# Substitutions in a minibinder against a bacterial lipocalin-like protein

The target is a bacterial lipocalin-like domain-containing protein.

Target sequence: MSSSSSQRPWAGFLGTWVLIPESCNYEQGLPPRAGRYVISEAEGRLTFTIDWVDAAGASHQVTFSGIPDGEPARFAGGELADALAVSVPSARRLDSVAFRGGQALMFAERQLDDGGTMMRVVQQVKLPDGSRPTNVSLYRKHLPS

Starting minibinder: SAGGVDLDRLERRFLERMERLLREWGVDPADLRSRVIRYFRKAVAAFEAHGELTREAVEEYIRSFVGSPHTLSAAADGDR

A model of the two together, with the target as the first chain:
């Protein structure tokens, strides 16, 4: 059996990740009270399902998907963004860029630790004034009962 | 006041600030108006359910959205 890393470099990201709320370091906005980040794969397409409880205590969910080939592809259901590019620079790094009208607006970097049980998410938004505030959060991999 | 929170006024302020941000990004606010209103009303309902509904809490919530369009990424990218 070939190595999952060489054929499926994203394999370490698959599963359920639970936000460590105290880890949030936000330059902009209020961090969520709780969060859950599910990354799954079917036929080479990654699906991201993200649930969170915002600072008001309101629950939200969003789902998006992409083939991790680095090419922008239309993002269904987005209110602001209309396309997403997903890339996997290494077995421990999974990046995405969200677009509106061909302009890159939002960036997310996901970095696994050496043991593959912690995922650091760095999200950056390009604002009209040219600034790029950055929010950082850590997720721990949820292990089934 | 201690007896009430003027939710209609706060909702209008939220919408005004979000529409200004959307226009700066080249987005027609009419395309997203109803979703913006739903997000705000959901937040108000959550504040109320947790016993945290005050003008100050709602104003801070509004400032985090307008001063931080990053939270709109939930509608666009979903990653927080």
């Amino acid at each position: 059996m070939s190595s999952s890393s060489s054929q499926r470099p994203w394999a370490g990201f698959l599963g359920t990740w639970v936000l460590i709320p105290e880890s949030c370091n936000y330059e902009q906005g209020l961090p969520p009270r709780a969060g859950r980040y599910v990354i799954s794969e079917a036929e080479g397409r990654l699906t991201f399902t993200i649930d969170w409880v915002d600072a008001a205590g309101a629950s939200h969910q969003v789902t998006f998907s992409g083939i991790p080939d680095g090419e922008p592809a239309r993002f269904a259901g987005g209110e602001l963004a209309d396309a997403l590019a997903v890339s996997v620079p290494s077995a421990r790094r999974l990046d995405s860029v969200a677009f509106r009208g061909g302009q890159a607006l939002m960036f997310a970097e996901r970095q696994l630790d050496d043991g593959g049980t912690m995922m650091r998410v760095v999200q950056q938004v390009k604002l009209p004034d040219g600034s790029r505030p950055t929010n950082v959060s850590l997720y721990r991999k949820h292990l089934p009962s | 006041s201690a007896g009430g929170v003027d939710l209609d006024r706060l909702e209008r302020r939220f919408l005004e600030r979000m529409e200004r941000l959307l226009r700066e990004w080249g987005v027609d606010p009419a395309d997203l108006r109803s979703r913006v209103i739903r997000y705000f009303r959901k937040a108000v309902a959550a504040f109320e359910a947790h016993g945290e509904l005050t003008r100050e809490a709602v104003e801070e919530y509004i400032r985090s959205f307008v001063g931080s369009p990053h939270t709109l990424s939930a509608a666009a990218d979903g990653d927080r």

All structures and binding changes here are computed predictions, and none has been checked by measurement.

1. Does the W25L mutant bind more tightly or more loosely than the starting design? Result: more loosely, by prediction. The binder's W25, in helix 1, lies against the target's L80, L105, V125 and P128. Leucine is also hydrophobic, but probably too small to span that patch. The mutant cannot be placed reliably on the target, and the start remains the running best.

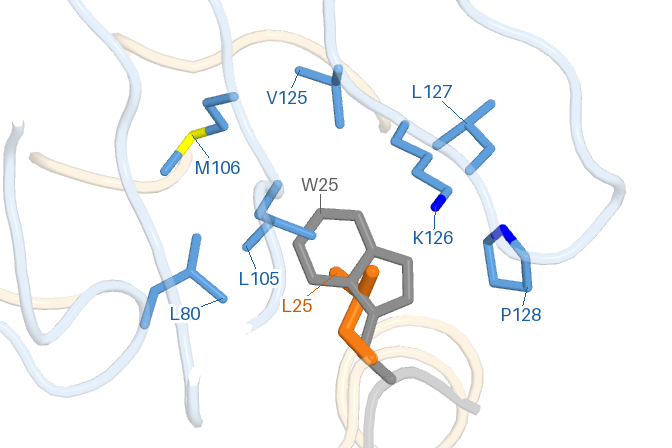
W25L, with the old side chain in gray, the new one in orange, and target residues including L80, L105, V125 and P128 in blue. Each close-up shows one of several predicted models, with close polar atoms joined by dashes; the text goes by what most predictions agree on, which may be fewer bonds.

2. Would you keep A75R, in helix 4, or drop it? Result: drop it; predicted binding suffers. The binder's A75 makes a backbone-to-backbone hydrogen bond with target E79. Arginine might seem a natural partner for that glutamate, but the mutant's position is too uncertain to show any pairing. A long, charged side chain may be hard to accommodate here.

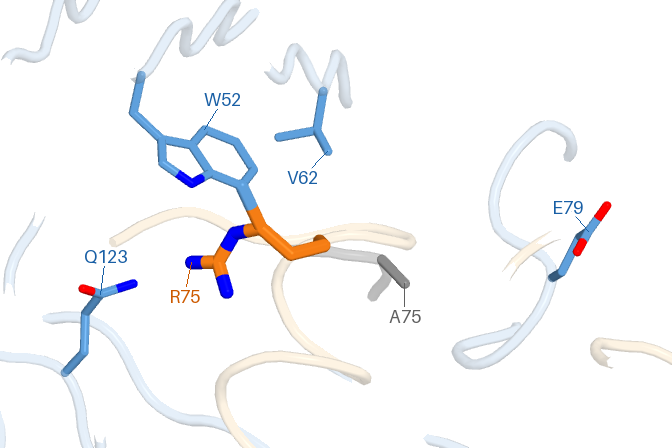
A75R with target residues W52, V62, E79 and Q123.

3. Would dropping the double mutant K42T and S64W mean missing a better binder? Result: no; predicted binding declines sharply. In helix 2, the binder's K42 touches target A58 and hydrogen-bonds to the backbone of target S59. In helix 3, S64 sits against the target's G29 and L30. Threonine may lack the reach and tryptophan may crowd the loop, but the two are not tested apart here, and the mutant has no dependable bound model.

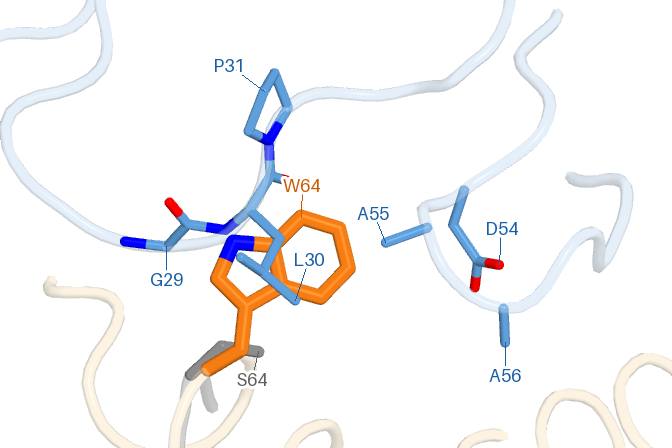
S64W, with the mutant laid onto the earlier design's pose, near target residues including G29, L30 and D54.

4. Is V27E an improvement over the running best? Result: no, it is a predicted step backward. V27, in the binder loop after helix 1, rests against target R100. Glutamate could in principle pair with that arginine, but it also puts a charge near the target's acidic E79 and nonpolar L80. That may be the cost, though the new contacts are uncertain.

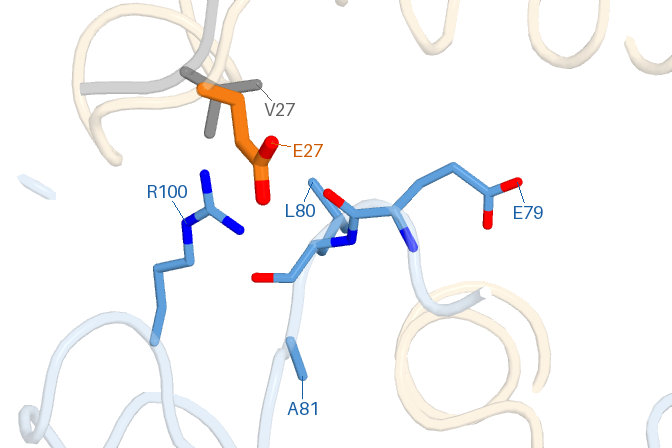
V27E with target residues E79, L80, A81 and R100.

5. Does P69S tighten or loosen binding? Result: it is predicted to loosen it. P69, in the binder's helix 4, has no consistent target contact at this stage, and the mutant finds no clear bound position, so contacts do not explain the loss. Proline's rigid backbone may help set up the helix.

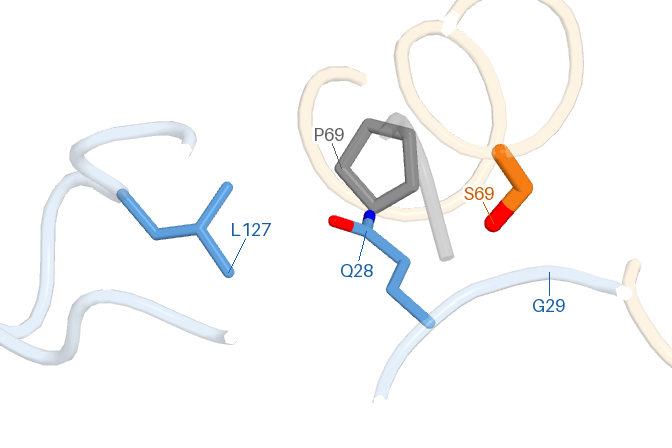
P69S with target residues Q28, G29 and L127.

6. Should F47I be kept or dropped? Result: drop it; predicted binding suffers badly. The binder's F47, in helix 2, leans on target A56. Where isoleucine would sit is unclear, but a shorter, branched side chain may be a poor stand-in for a flat ring against this loop.

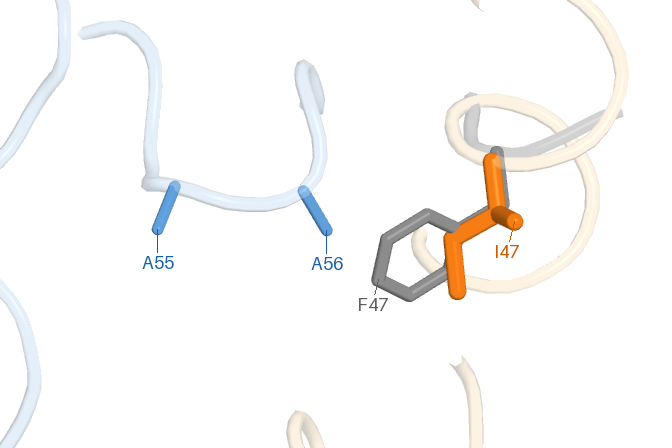
F47I with target residues A55 and A56.

7. Would leaving out I62L mean missing a better binder? Result: no, it is expected to bind about the same. Neither side chain holds a lasting target contact from this position in helix 3, which fits a neutral swap between similar hydrophobic residues. The starting design is still the running best.

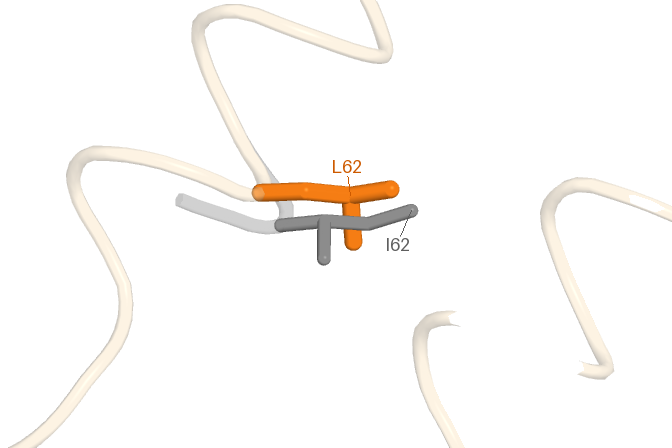
I62L, with no target residue close enough to be drawn.

8. Is A75L an improvement over the running best? Result: yes, a large predicted improvement, and it is carried forward. The contacts do not readily explain it. The binder's L75 lacks alanine's backbone hydrogen bond to target E79 and has no regular partner of its own. Elsewhere, binder W25 gains contact with target L127, while binder H70 loses its hydrogen bond and packing with target Q123. Since arginine fares poorly here, the benefit may come from nonpolar bulk that changes how helix 4 settles.

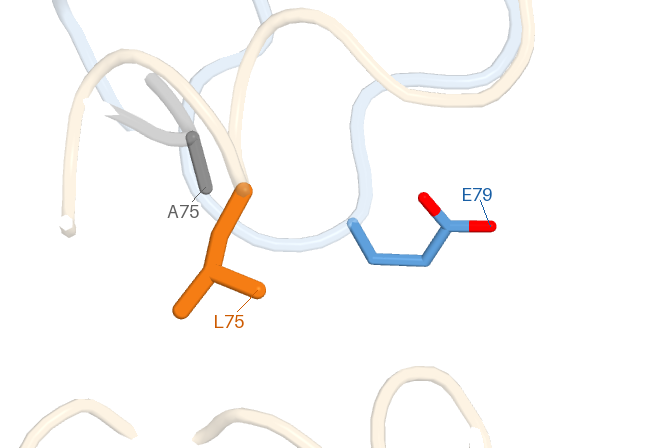
A75L with target residue E79.

9. Does the D31P mutant bind more tightly or more loosely than the running best? Result: neither; it is modelled to bind about as well, and is not adopted. Both residues only graze target E79 from helix 2, suggesting that this side chain matters little. A hydrogen bond from the binder's G26 backbone to target R100 disappears without evident cost.

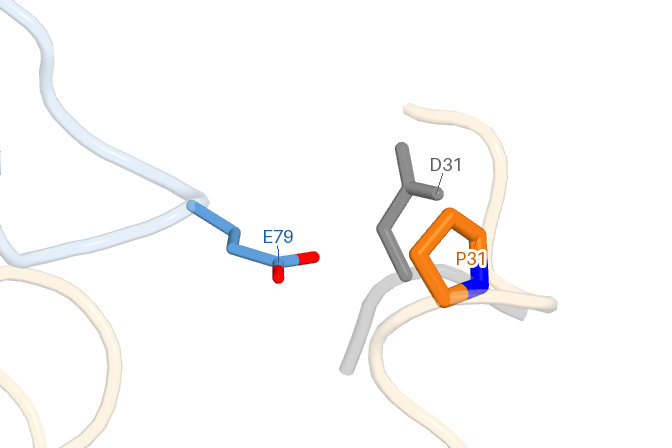
D31P with target residue E79.

10. Would you keep K42Q or drop it? Result: drop it; computed binding suffers. Glutamine only brushes the target's A58 and H60, giving up lysine's firmer contact with A58 and its hydrogen bond to the S59 backbone. A new contact between binder D77 and target V62 apparently does not compensate. Lysine's reach and charged tip seem to suit this strand, consistent with the earlier mutant containing K42T.

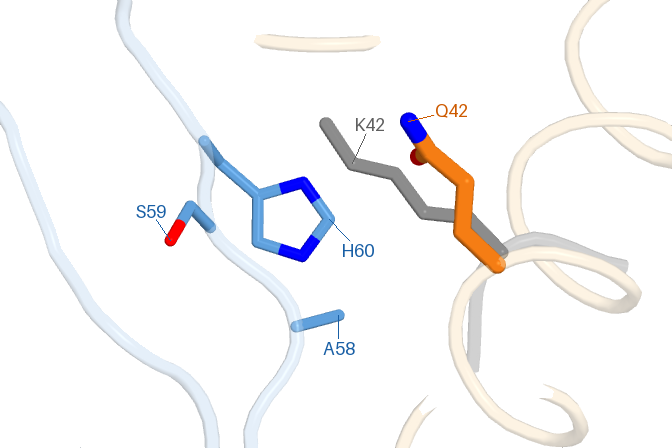
K42Q with target residues A58, S59 and H60.

11. Would dropping the double mutant A76W and D77F mean missing a better binder? Result: yes; it is predicted to bind better and becomes the running best. Beforehand, these helix 4 positions offer only a glancing contact between binder A76 and target L80. Now W76 lies against the target's L80, A81, A98, F99, R100, L105 and M106, with backbone hydrogen bonds to E79, L80 and A81. The binder's F77 meets the target's V62, F64, F75, A81 and A98. Covering this largely hydrophobic surface plausibly helps, though this mutant alone cannot say which ring matters.

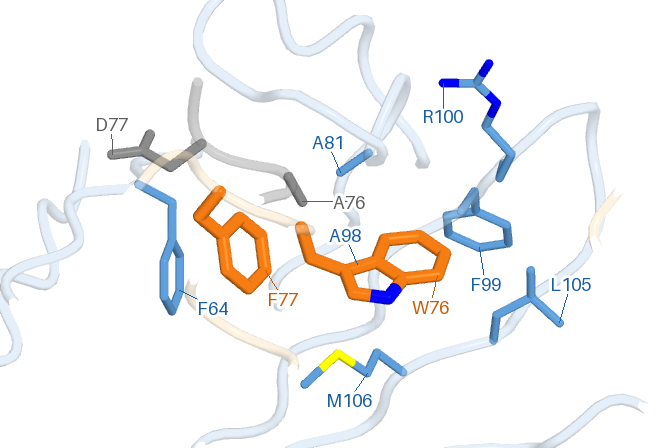
A76W and D77F with target residues including F64, A81, A98, L105 and M106.

12. Is F47Y an improvement over the running best? Result: no, it is predicted to be on par, so F47 stays. Tyrosine preserves the contact with target A56. Elsewhere, binder K42 gains target H60, binder R63 and S68 reach target Q28, and binder H70 loses a hydrogen bond to target Y26. Taken with F47I, this suggests that the aromatic ring matters and the hydroxyl adds little.

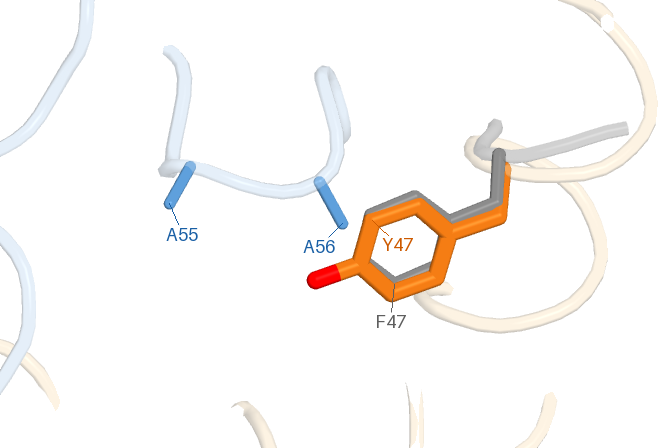
F47Y with target residues A55 and A56.

13. Do L21K and F77V together tighten or loosen binding? Result: they are predicted to loosen it greatly, and neither is kept. In helix 1, lysine loses the contact that L21 makes with target P128. V77 still touches the target's V62, F64 and F75 but no longer reaches A81 or A98. Binder W25 gains target L127 but loses L105 and a hydrogen bond to the K126 backbone, and binder A46 parts from target A56. Both substitutions reduce hydrophobic contact, so either or both could be responsible.

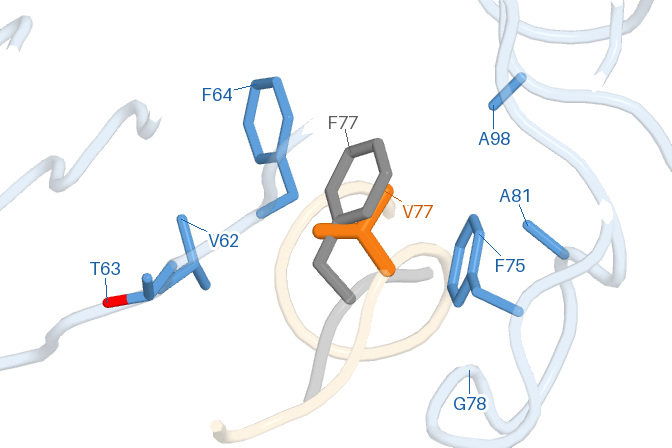
F77V with target residues including V62, F64, F75, A81 and A98.

14. Should F65A be kept or dropped? Result: keep it; predicted binding improves, making this the running best. Neither residue has a persistent target contact from this position in helix 3, so the effect is probably indirect. The binder gains contacts from W25 to target L127 and from Y39 to target H60, plus a hydrogen bond from its V66 backbone to target Q28. Meanwhile, binder P69 leaves target Q124, and binder H70 loses hydrogen bonds to target Y26 and Q123. Removing the ring may let neighboring segments seat more comfortably.

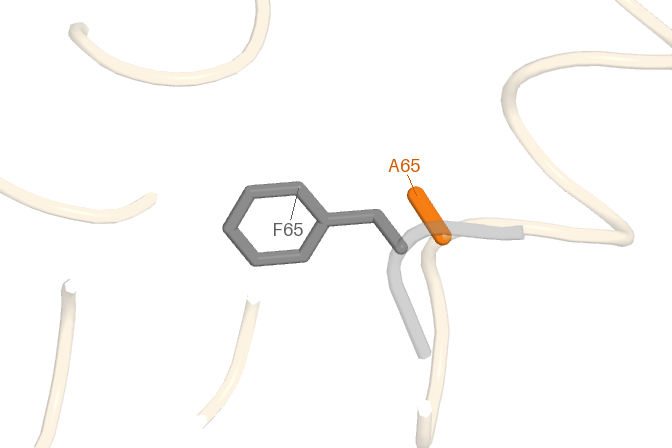
F65A, with no target residue close enough to be drawn.

15. Would leaving out W76A mean missing a better binder? Result: yes; it is predicted to bind better, and the return to alanine is carried forward. W76 covers the target's L80, A81, A98, L105 and M106, whereas alanine only skims L80, A81 and M106. Elsewhere, binder L72 picks up target L80, binder F77 picks up target V62, and the binder's W25 backbone hydrogen-bonds to target R100. Binder D79 loses its hold on target H60 and Q61. Tryptophan's bulk may hinder its neighbors, which points to D77F as the likely source of the gain in mutant 11.

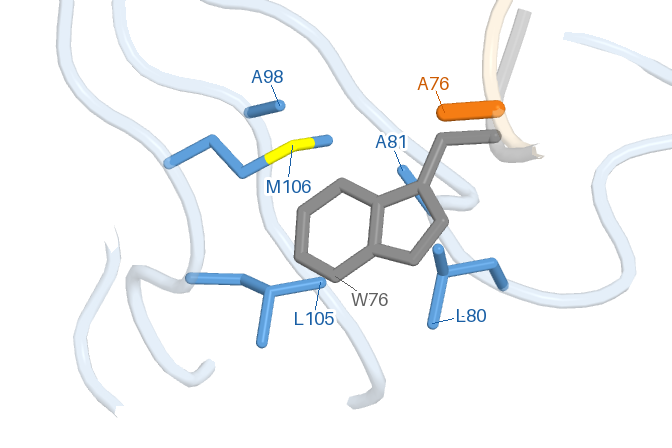
W76A with target residues L80, A81, A98, L105 and M106.

16. Is R80N an improvement over the running best? Result: no, predicted binding is on par, and R80 stays. This C-terminal binder residue forms a salt bridge with target E79, touches target G77 and hydrogen-bonds to its backbone. Asparagine maintains none of these. Polar contacts at a mobile chain end may be worth little, since water competes for them.

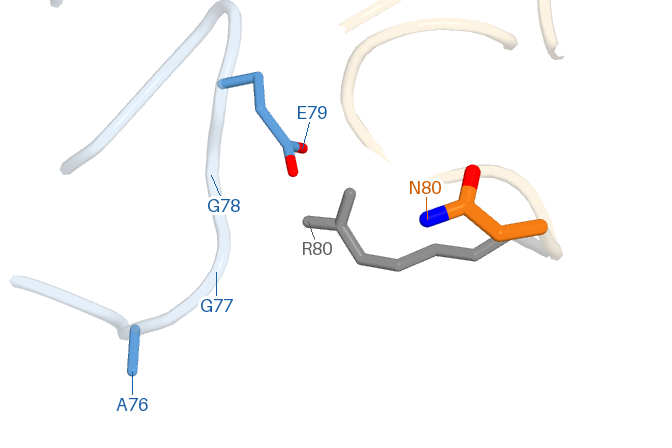
R80N with target residues A76, G77, G78 and E79.

17. Does the R80H mutant bind more tightly or more loosely than the running best? Result: neither; it is expected to bind about as well, and is not adopted. Histidine also gives up the contacts with target G77 and E79, supporting the inference that they are dispensable.

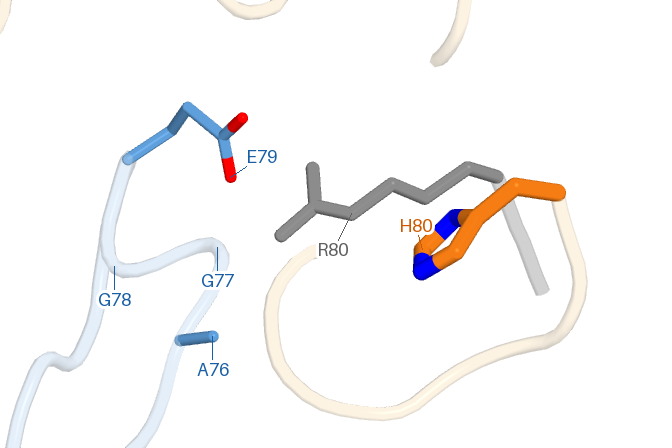
R80H with target residues A76, G77, G78 and E79.

The best design overall is mutant 15, which differs from the start by F65A, A75L and D77F. It is predicted to bind far better than the start, and its interface is modelled with confidence.

Final sequence: SAGGVDLDRLERRFLERMERLLREWGVDPADLRSRVIRYFRKAVAAFEAHGELTREAVEEYIRSAVGSPHTLSALAFGDR

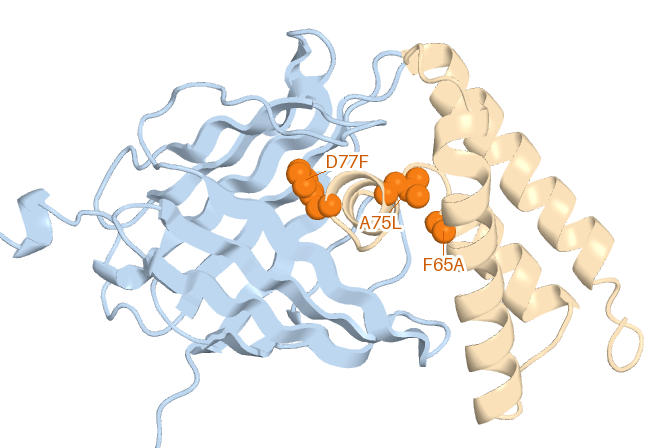
The whole final complex, with the target in pale blue, the binder in pale orange, and side chains that differ from the start as orange spheres.

What does this target want from a binder? The predictions favor aromatic side chains on two hydrophobic patches: tryptophan at binder position 25, against the target's L80, L105, V125, L127 and P128, and probably phenylalanine at 77, against the target's V62, F64, F75 and A98. Along helix 2, they favor lysine at 42 to reach target A58 and S59, and phenylalanine or tyrosine at 47 beside target A56.

Around those anchors, the predictions favor valine at binder position 27, proline at 69, leucine at 75, and alanine at 65 and 76. Positions 65 and 75 appear to act indirectly, while 31, 62 and 80 tolerate the substitutions tried. The predictions argue against removing the rings at 25 and 47, shortening K42, placing glutamate at 27 or arginine at 75, and pairing K42T with S64W or L21K with F77V. They also discourage adding bulk just to touch more of the target: at 76, alanine is modelled to bind better than tryptophan despite covering much less.